# Designing a minibinder against ribonuclease HII

The target is ribonuclease HII from Mycoplasmatota.

Target sequence: MNKFEQDLLKDNQPIEYLAGTDEAGRGCLAGPLVVGAVILPRDYHNPAIKDSKKLSEKKRLELYDEIINVAISYQIIVMSVKEVEDLNPKRASIVGMERAISRLSVKPDLILTDAEKIDAKFNYIAIIDGDNLSQTIGAASILAKVYRDNLMQEYHQQFPQYHFDQNKGYGTKHHLAMLKEHGYTAIHRKTYQPIKTMVAENLE

Starting binder sequence: MKILESVGDGKLTDEEKEEVVKRVLSDPELLKKLILRKGRMELNGKIYLVWAHPVNPREPGKQYTFTIMDLKTGEVNQFIYKVD

Structure prediction before any mutation:
């Protein structure tokens, strides 16, 4: 546990299994939403596990490999484009977190979420800026982001005109221009703008 | 009943899921690749992305989470497979 987690749990009953969970890709125009969940050993501490957005891709991959080898348990849940559309982005993130937590090898004594409120049946604390404060949320964030970035590289091979290997499905200027020129694909989220309007115009 | 907790919007049958699992678990180099990264697999004329992760990394070989994604449509099958 890092210092933040030690201070958070100092006055409580012993926590043997502390889980962290976070999502990647909630704001993207294309591709799945991915959720990571992890339980780390209590004596594990790696201060490099923070601020995962600012890490180089090489460093994220190194930490990904370390996390999957050190973890007591981990889960990576892929929420498909259709699931994101049917649930909405917030619900897809919450459902993904609940699925990931439920599939861990042991029931967590406490769950730390990155700012999301999950079902009250779970014993959890939602932590604002949790991926920067909690090592365990930070580890889950790394799992989700590395996994999702790898998926977007595969979709770049299939749909190279959108540059998914670079924009990861976010609505960059180039991505929006290619939507205008080539239309949307099966992996574009039809409930997000501008795709939602494009879908409505095709139905008329 | 070795396939447990199926989720996702994918339409694979239990027979198709078991075929993927059989190919992976019978090939230790493929299993190692799927735990660390991912693999491509053809099934019934379609290309899938496949991952496998031990549910408990400290007890490998007992249970795996499999993810099978249709590369073309993005449809996802995720399930737990319990080994013998």
């Amino acid at each position: 546990m890092n210092k933040f987690e030690q201070d958070l749990l100092k006055d409580n009953q012993p926590i043997e299994y502390l889980a962290g969970t976070d999502e990647a890709g909630r704001g993207c125009l294309a591709g799945p939403l991915v959720v990571g969940a992890v339980i780390l050993p209590r004596d594990y501490h790696n201060p490099a596990i923070k601020d995962s957005k600012k890490l180089s891709e090489k460093k994220r991959l190194e930490l990904y490999d370390e996390i999957i080898n050190v973890a007591i348990s981990y889960q990576i849940i892929v929420m498909s484009v259709k699931e994101v559309e049917d649930l909405n982005p917030k619900r897809a993130s919450i459902v993904g977190m609940e699925r990931a937590i439920s599939r861990l090898s042991v029931k967590p004594d406490l769950i730390l979420t990155d700012a999301e409120k999950i079902d009250a049946k779970f014993n959890y604390i939602a932590i604002i800026d949790g991926d920067n404060l909690s090592q365990t949320i930070g580890a889950a964030s790394i799992l989700a982001k590395v996994y999702r970035d790898n998926l977007m590289q595969e979709y770049h091979q299939q749909f190279p005109q959108y540059h998914f290997d670079q924009n990861k499905g976010y609505g960059t200027k180039h991505h929006l221009a290619m939507l205008k020129e080539h239309g949307y694909t099966a992996i574009h989220r039809k409930t997000y703008q501008p795709i939602k309007t494009m879908v409505a115009e095709n139905l008329e | 009943m070795k396939i447990l907790e199926s989720v996702g919007d994918g339409k694979l049958t239990d027979e198709e899921k078991e075929e993927v699992v059989k190919r992976v678990l019978s090939d230790p180099e493929l299993l190692k690749k799927l735990i660390l990264r991912k693999g491509r697999m053809e099934l019934n004329g379609k290309i899938y992305l496949v991952w496998a992760h031990p549910v408990n990394p400290r007890e490998p070989g007992k249970q795996y989470t499999f993810t099978i994604m249709d590369l073309k449509t993005g449809e996802v099958n995720q399930f737990i497979y319990k080994v013998d």

All structures and binding effects described here come from computation, not from measurement.

## The outer loops

The first trial makes the mutation S6D in a binder loop, where the serine only grazes the target's R103. Introducing S6D leaves the predicted affinity essentially unchanged. An aspartate could pair with arginine, but D6 stays at the fringe of R103 and forms no salt bridge, although the binder's neighboring E5 now rests against that arginine. The starting sequence remains the baseline, the best design so far, on which each new mutation is made.

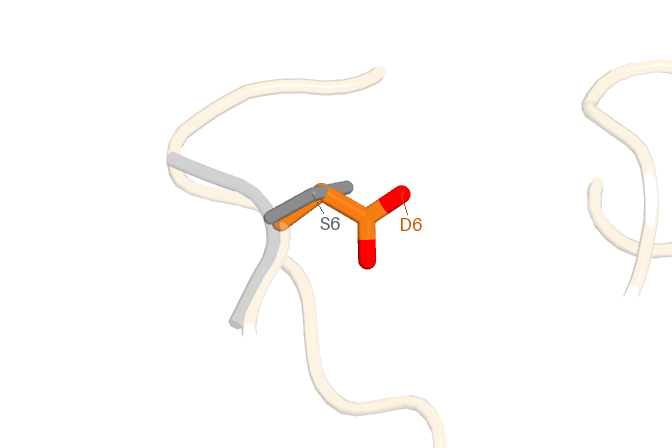
S6D, with the old side chain gray and the new one orange; target residues, blue in close-ups, are too distant to appear here. Each close-up shows one of several predicted models, with close polar atoms joined by dashes; only those that persist from model to model count as bonds in the text.

K72S shortens a binder loop lysine that lies just within reach of the target's Q158 and A186. Modelled binding of this variant is on a par with the baseline. The serine is equally peripheral, which suggests that the lysine's length and charge contribute little. K72 stays.

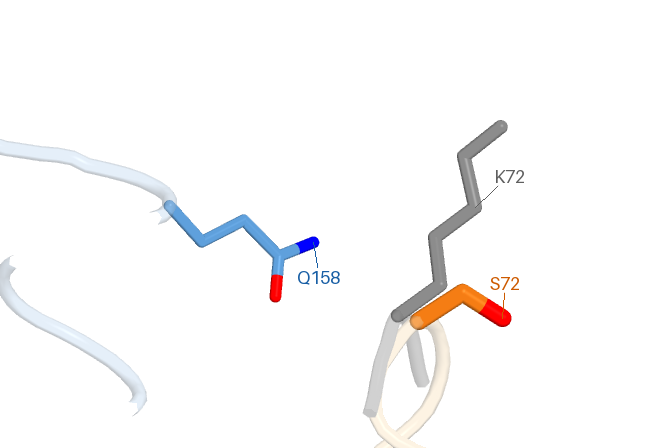
K72S beside the target's Q158.

## Strand 2, helix 2 and a neighboring loop

On binder strand 2, H53Q replaces a histidine that lies against the target's Y74 and hydrogen-bonds to it. With H53Q in place, predicted binding stays level. The glutamine touches the target's Y74 and I76, and its hydrogen bond goes to the I76 backbone instead. This looks like an even exchange, and the baseline keeps H53.

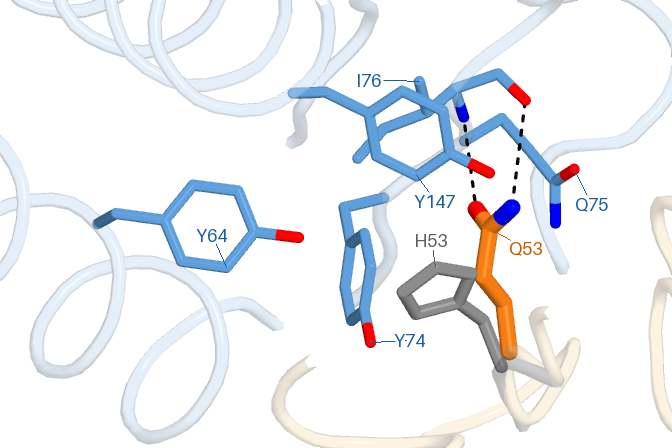
H53Q among the target's Y64, Y74, Q75, I76 and Y147.

L36M alters binder helix 2, where the leucine skims the target's Y64 and I68. The modelled interaction is undisturbed by the mutation. The flexible methionine settles against the target's D65 and I68, but closer contact here apparently adds little, and it is not adopted.

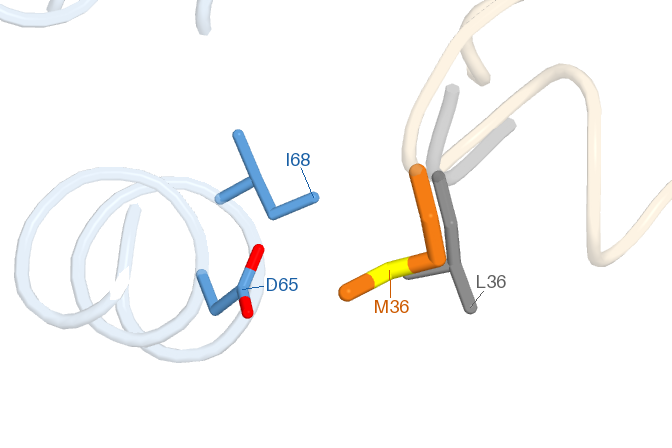
L36M with the target's D65 and I68.

N56H changes a binder loop residue that rests on the target's S105. Introducing the histidine leaves the expected affinity about where it was. H56 still meets S105, while the binder's P57 gains contact with the target's I72. Either polar side chain seems able to do this job, so N56 remains.

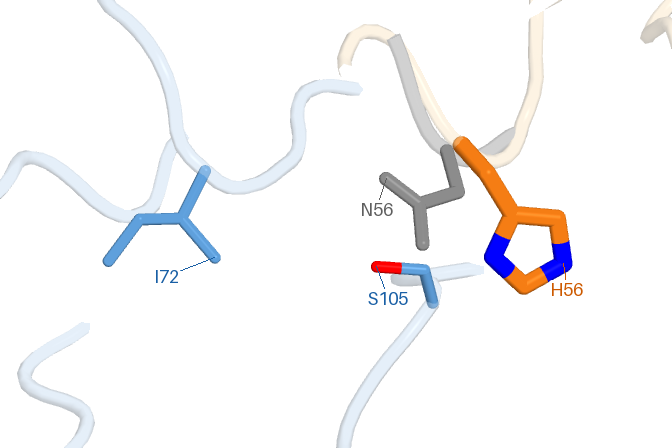
N56H near the target's I72 and S105.

## The sheet face and its flanking loops

M69I lies on binder strand 3, where the methionine reaches the target's P32, L151 and Y155. When binding is computed for this variant, the result is a gain over the baseline. Of those partners the isoleucine keeps only L151, and elsewhere the binder's D9 comes against the target's K82. The contacts alone do not explain the gain. One possibility is that isoleucine, being β-branched and less flexible, suits a strand better. M69I enters the baseline.

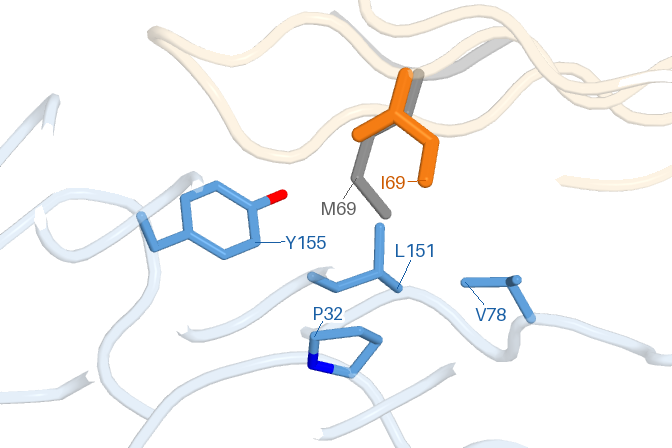
M69I with the target's P32, V78, L151 and Y155.

V55K puts a long, charged side chain into a binder loop. The valine sits against the target's S105, and its backbone hydrogen-bonds to the target's S73. With V55K in place, predicted binding falls. The lysine loses that bond and only brushes the surrounding surface, and the bond from the binder's K38 to the target's N150 also disappears. Lysine may be too long to seat here, and its charge may be unwelcome near the target's R103. V55 is retained.

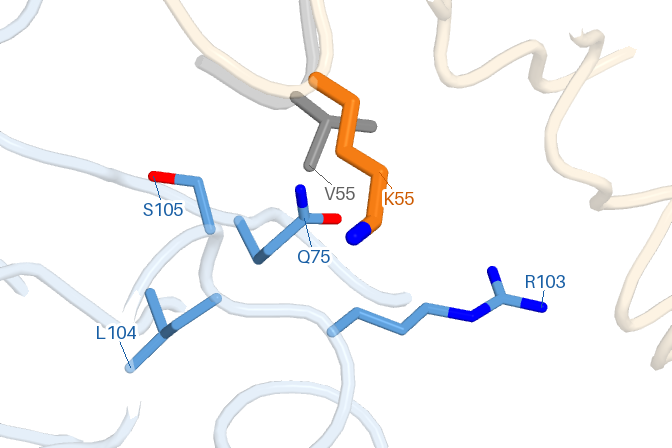
V55K beside the target's Q75, R103, L104 and S105.

K38I replaces a binder loop lysine that hydrogen-bonds to the target's N150 and forms a salt bridge with its E154. Due to K38I, the modelled interaction is reinforced. The isoleucine nestles against the target's N150 and L151. Meanwhile the binder's R37 leaves the target's D65, hydrogen-bonds to its Q153 and takes over the salt bridge to E154. The likely benefit is that a nonpolar side chain covers L151 while a neighbor satisfies the charge. K38I is carried forward.

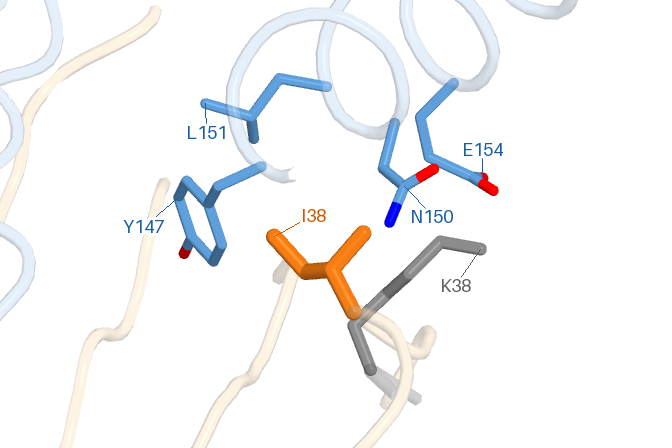
K38I with the target's Y147, N150, L151 and E154.

L71V trims a binder loop leucine that contacts the target's Y155 and Q158. Introducing it makes no appreciable difference to predicted affinity. The valine reaches Q158 but not Y155, so touching the tyrosine from this position appears dispensable. The baseline keeps L71.

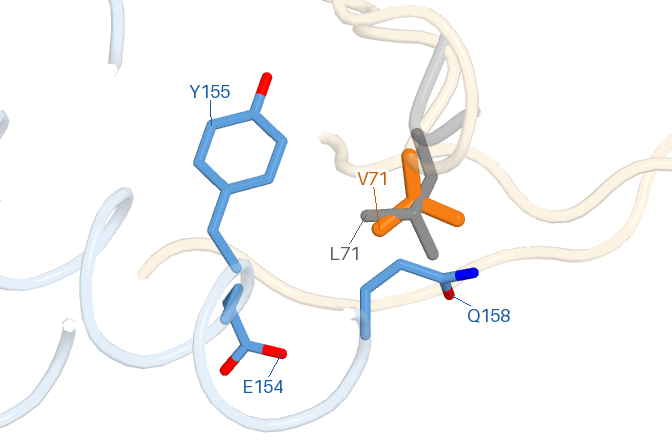
L71V near the target's E154, Y155 and Q158.

L49F places an aromatic ring on binder strand 2, where the leucine leans on the target's E154. Computed binding for the variant matches the baseline. The ring spreads across the target's L151, E154 and Y155, but the binder's L71 loses contact with Y155, and its W51 with the target's I76. These gains and losses may cancel, and the mutation is set aside.

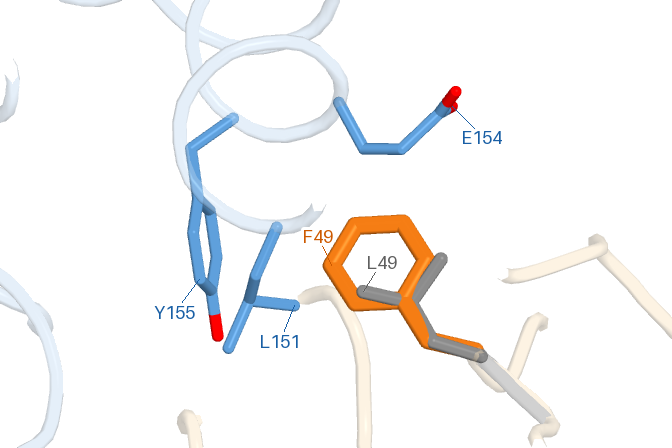
L49F with the target's L151, E154 and Y155.

V55T returns to the binder valine that touches the target's S105 and bonds through its backbone to the target's S73. With V55T in place, predicted binding holds steady. Threonine preserves both interactions, as lysine did not. Because it has nearly the shape of valine, a compact, branched side chain probably matters more here than a purely nonpolar one. V55 stays.

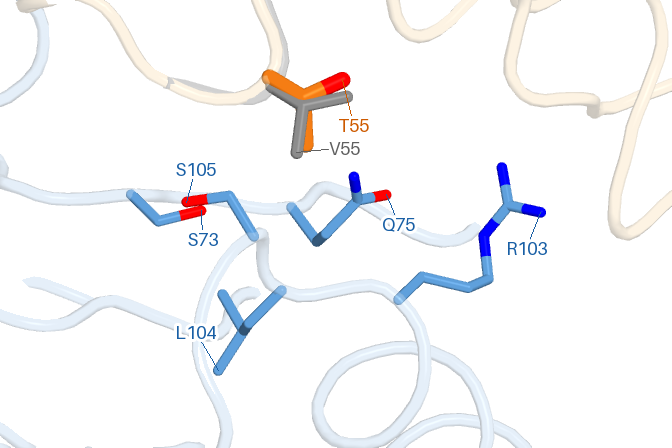
V55T among the target's S73, Q75, R103, L104 and S105.

W51S removes a large ring system from binder strand 2, where it touches the target's Y74, I76 and Y147. The mutation strengthens the modelled interaction. The serine stays against Y147 and hydrogen-bonds to it. In addition, the backbone of the binder's I38 bonds to the target's N150, and the binder's L49 reaches the target's Y155. Removing bulk plausibly lets the neighbors settle onto this target helix, while the hydroxyl offers the tyrosine a polar partner. W51S joins the baseline.

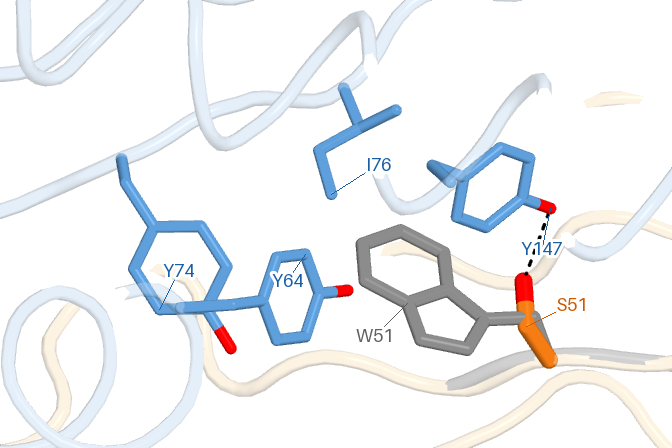
W51S with the target's Y64, Y74, I76 and Y147.

I38P changes the binder loop residue that now contacts the target's Y147, N150 and L151, with a backbone hydrogen bond to N150. Introducing proline leaves predicted affinity much the same. Proline, which has no backbone NH, loses the bond and the contact with N150 but still covers Y147 and L151. Nonpolar contact therefore seems to be the main role of this position. The baseline retains I38.

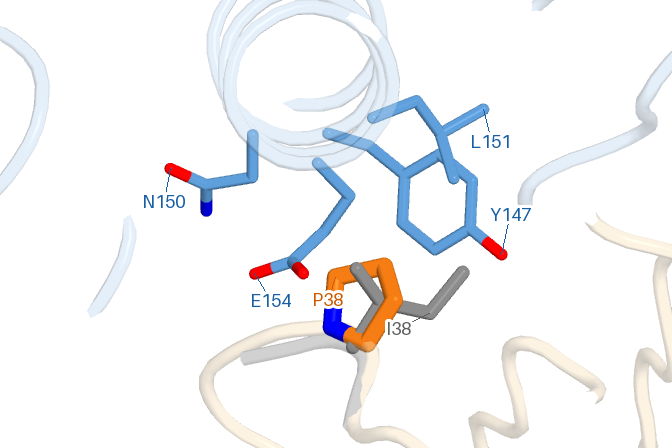
I38P beside the target's Y147, N150, L151 and E154.

L71G removes the binder side chain that lies against the target's Y155 and Q158. Modelled binding of the glycine variant is comparable to the baseline. Glycine hardly reaches either residue, although the binder's L36 gains contact with the target's L61 and Y64. Together with L71V, this suggests that little depends on the side chain at position 71. The mutation is not kept.

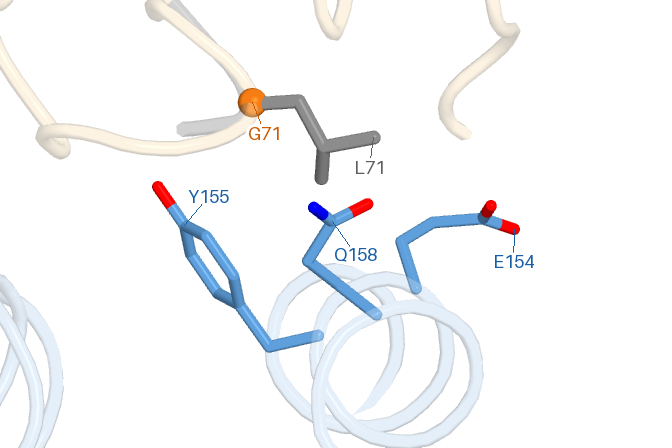
L71G near the target's E154, Y155 and Q158.

## Strands 3 and 4, and helix 2

G74K adds a side chain to binder strand 4, where glycine makes only glancing contact with the target's S80, Y155 and I187. With G74K in place, predicted binding stays level. The lysine lies along the target's Y155, F159, A186 and I187 and hydrogen-bonds to its Q158, while the binder's I38 loses its backbone bond to the target's N150. The cost of immobilizing a flexible lysine may offset the added contact. G74 remains.

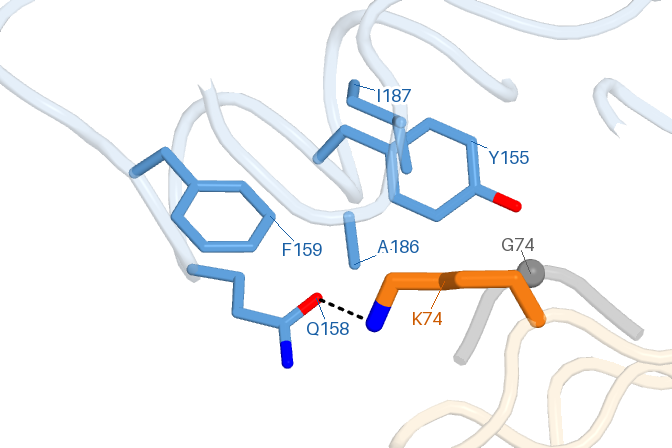
G74K with the target's Y155, Q158, F159, A186 and I187.

L36H revisits binder helix 2, where the leucine now rests on the target's D65. The computed interaction is undisturbed by the change. Histidine hydrogen-bonds to D65 and touches the target's I68, but the binder's R37 and I38 lose their bonds to the target's Q153 and N150. The local gain may be spent next door, and L36 stays.

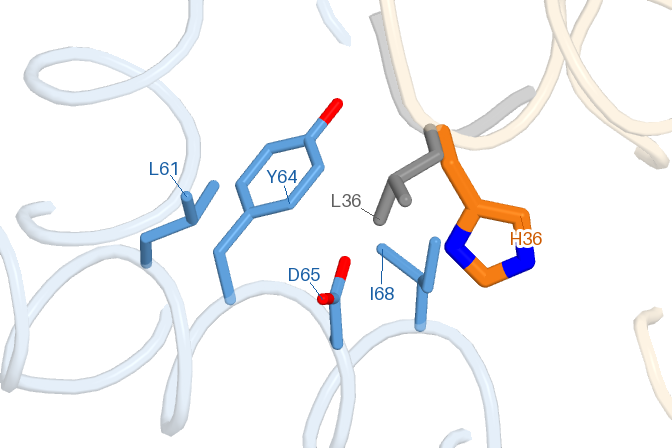
L36H among the target's L61, Y64, D65 and I68.

T65H enlarges a residue on binder strand 3 that hydrogen-bonds to the target's Q75. Introducing it leaves the expected affinity about the same. Histidine keeps that bond, lies against Q75 and also bonds to the target's R103. Elsewhere, the binder's I38 loses its bond to the target's N150 and its L49 parts from the target's Y155, which may balance the account. T65 is retained.

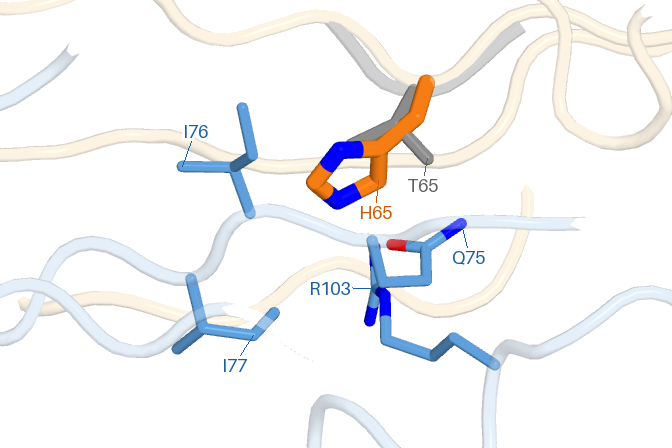
T65H with the target's Q75, I76, I77 and R103.

L36E puts a negative charge where the binder's leucine meets the target's D65. Binding is computed for this variant, and the result is parity with the baseline. The glutamate only skirts the target's Y64 and D65, perhaps avoiding the like charge. As methionine and histidine are also tolerated, the position appears undemanding. The baseline is unchanged.

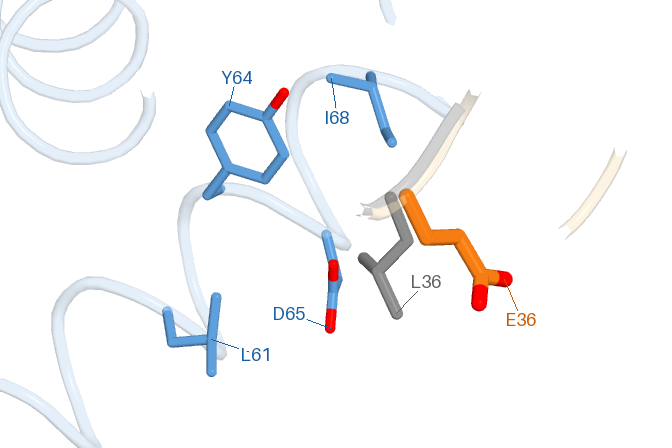
L36E beside the target's L61, Y64, D65 and I68.

## The interface as a whole

The best design in the series carries K38I/W51S/M69I. It is predicted to bind far better than the starting design, and its interface is modelled with confidence.

Final binder sequence: MKILESVGDGKLTDEEKEEVVKRVLSDPELLKKLILRIGRMELNGKIYLVSAHPVNPREPGKQYTFTIIDLKTGEVNQFIYKVD

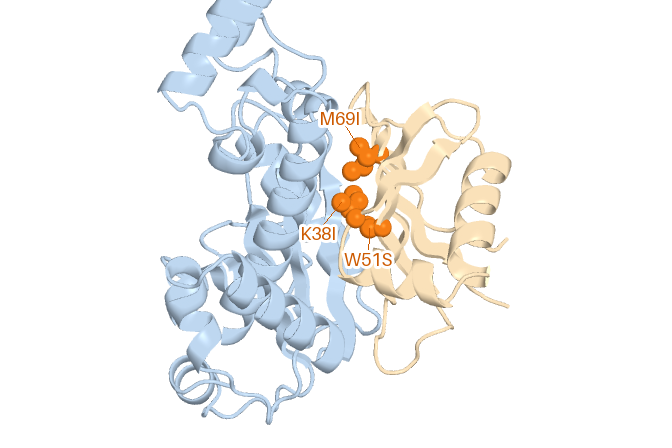
The final complex, with the target pale blue, the binder pale orange and the side chains of K38I/W51S/M69I as orange spheres.

The predictions favor a close fit to the target helix that bears Y147, N150, L151 and E154. On the binder, this means a nonpolar residue at 38, either isoleucine or proline, and isoleucine over methionine at 69, both positions facing the target's L151. At binder position 51, a small serine that can hydrogen-bond to the target's Y147 is preferred to a bulky tryptophan. The binder's R37 and R40 supply polar partners for the target's Q153, E154 and Q157, though neither arginine is varied in these trials.

Along the target strand from S73 to V78, the modelled interface includes hydrogen bonds from the binder's V55 backbone, T65 and Q78. Here the predictions favor a compact, β-branched residue at binder position 55, valine or threonine, and argue against lysine.

Binder positions 6, 36, 56, 71 and 72 accept every replacement tried, as does 53. Larger side chains at 49, 65 and 74 add contacts without improving predicted binding. Overall, the predictions favor compact side chains matched to the local surface, and avoiding lysine at 38 and 55 and tryptophan at 51.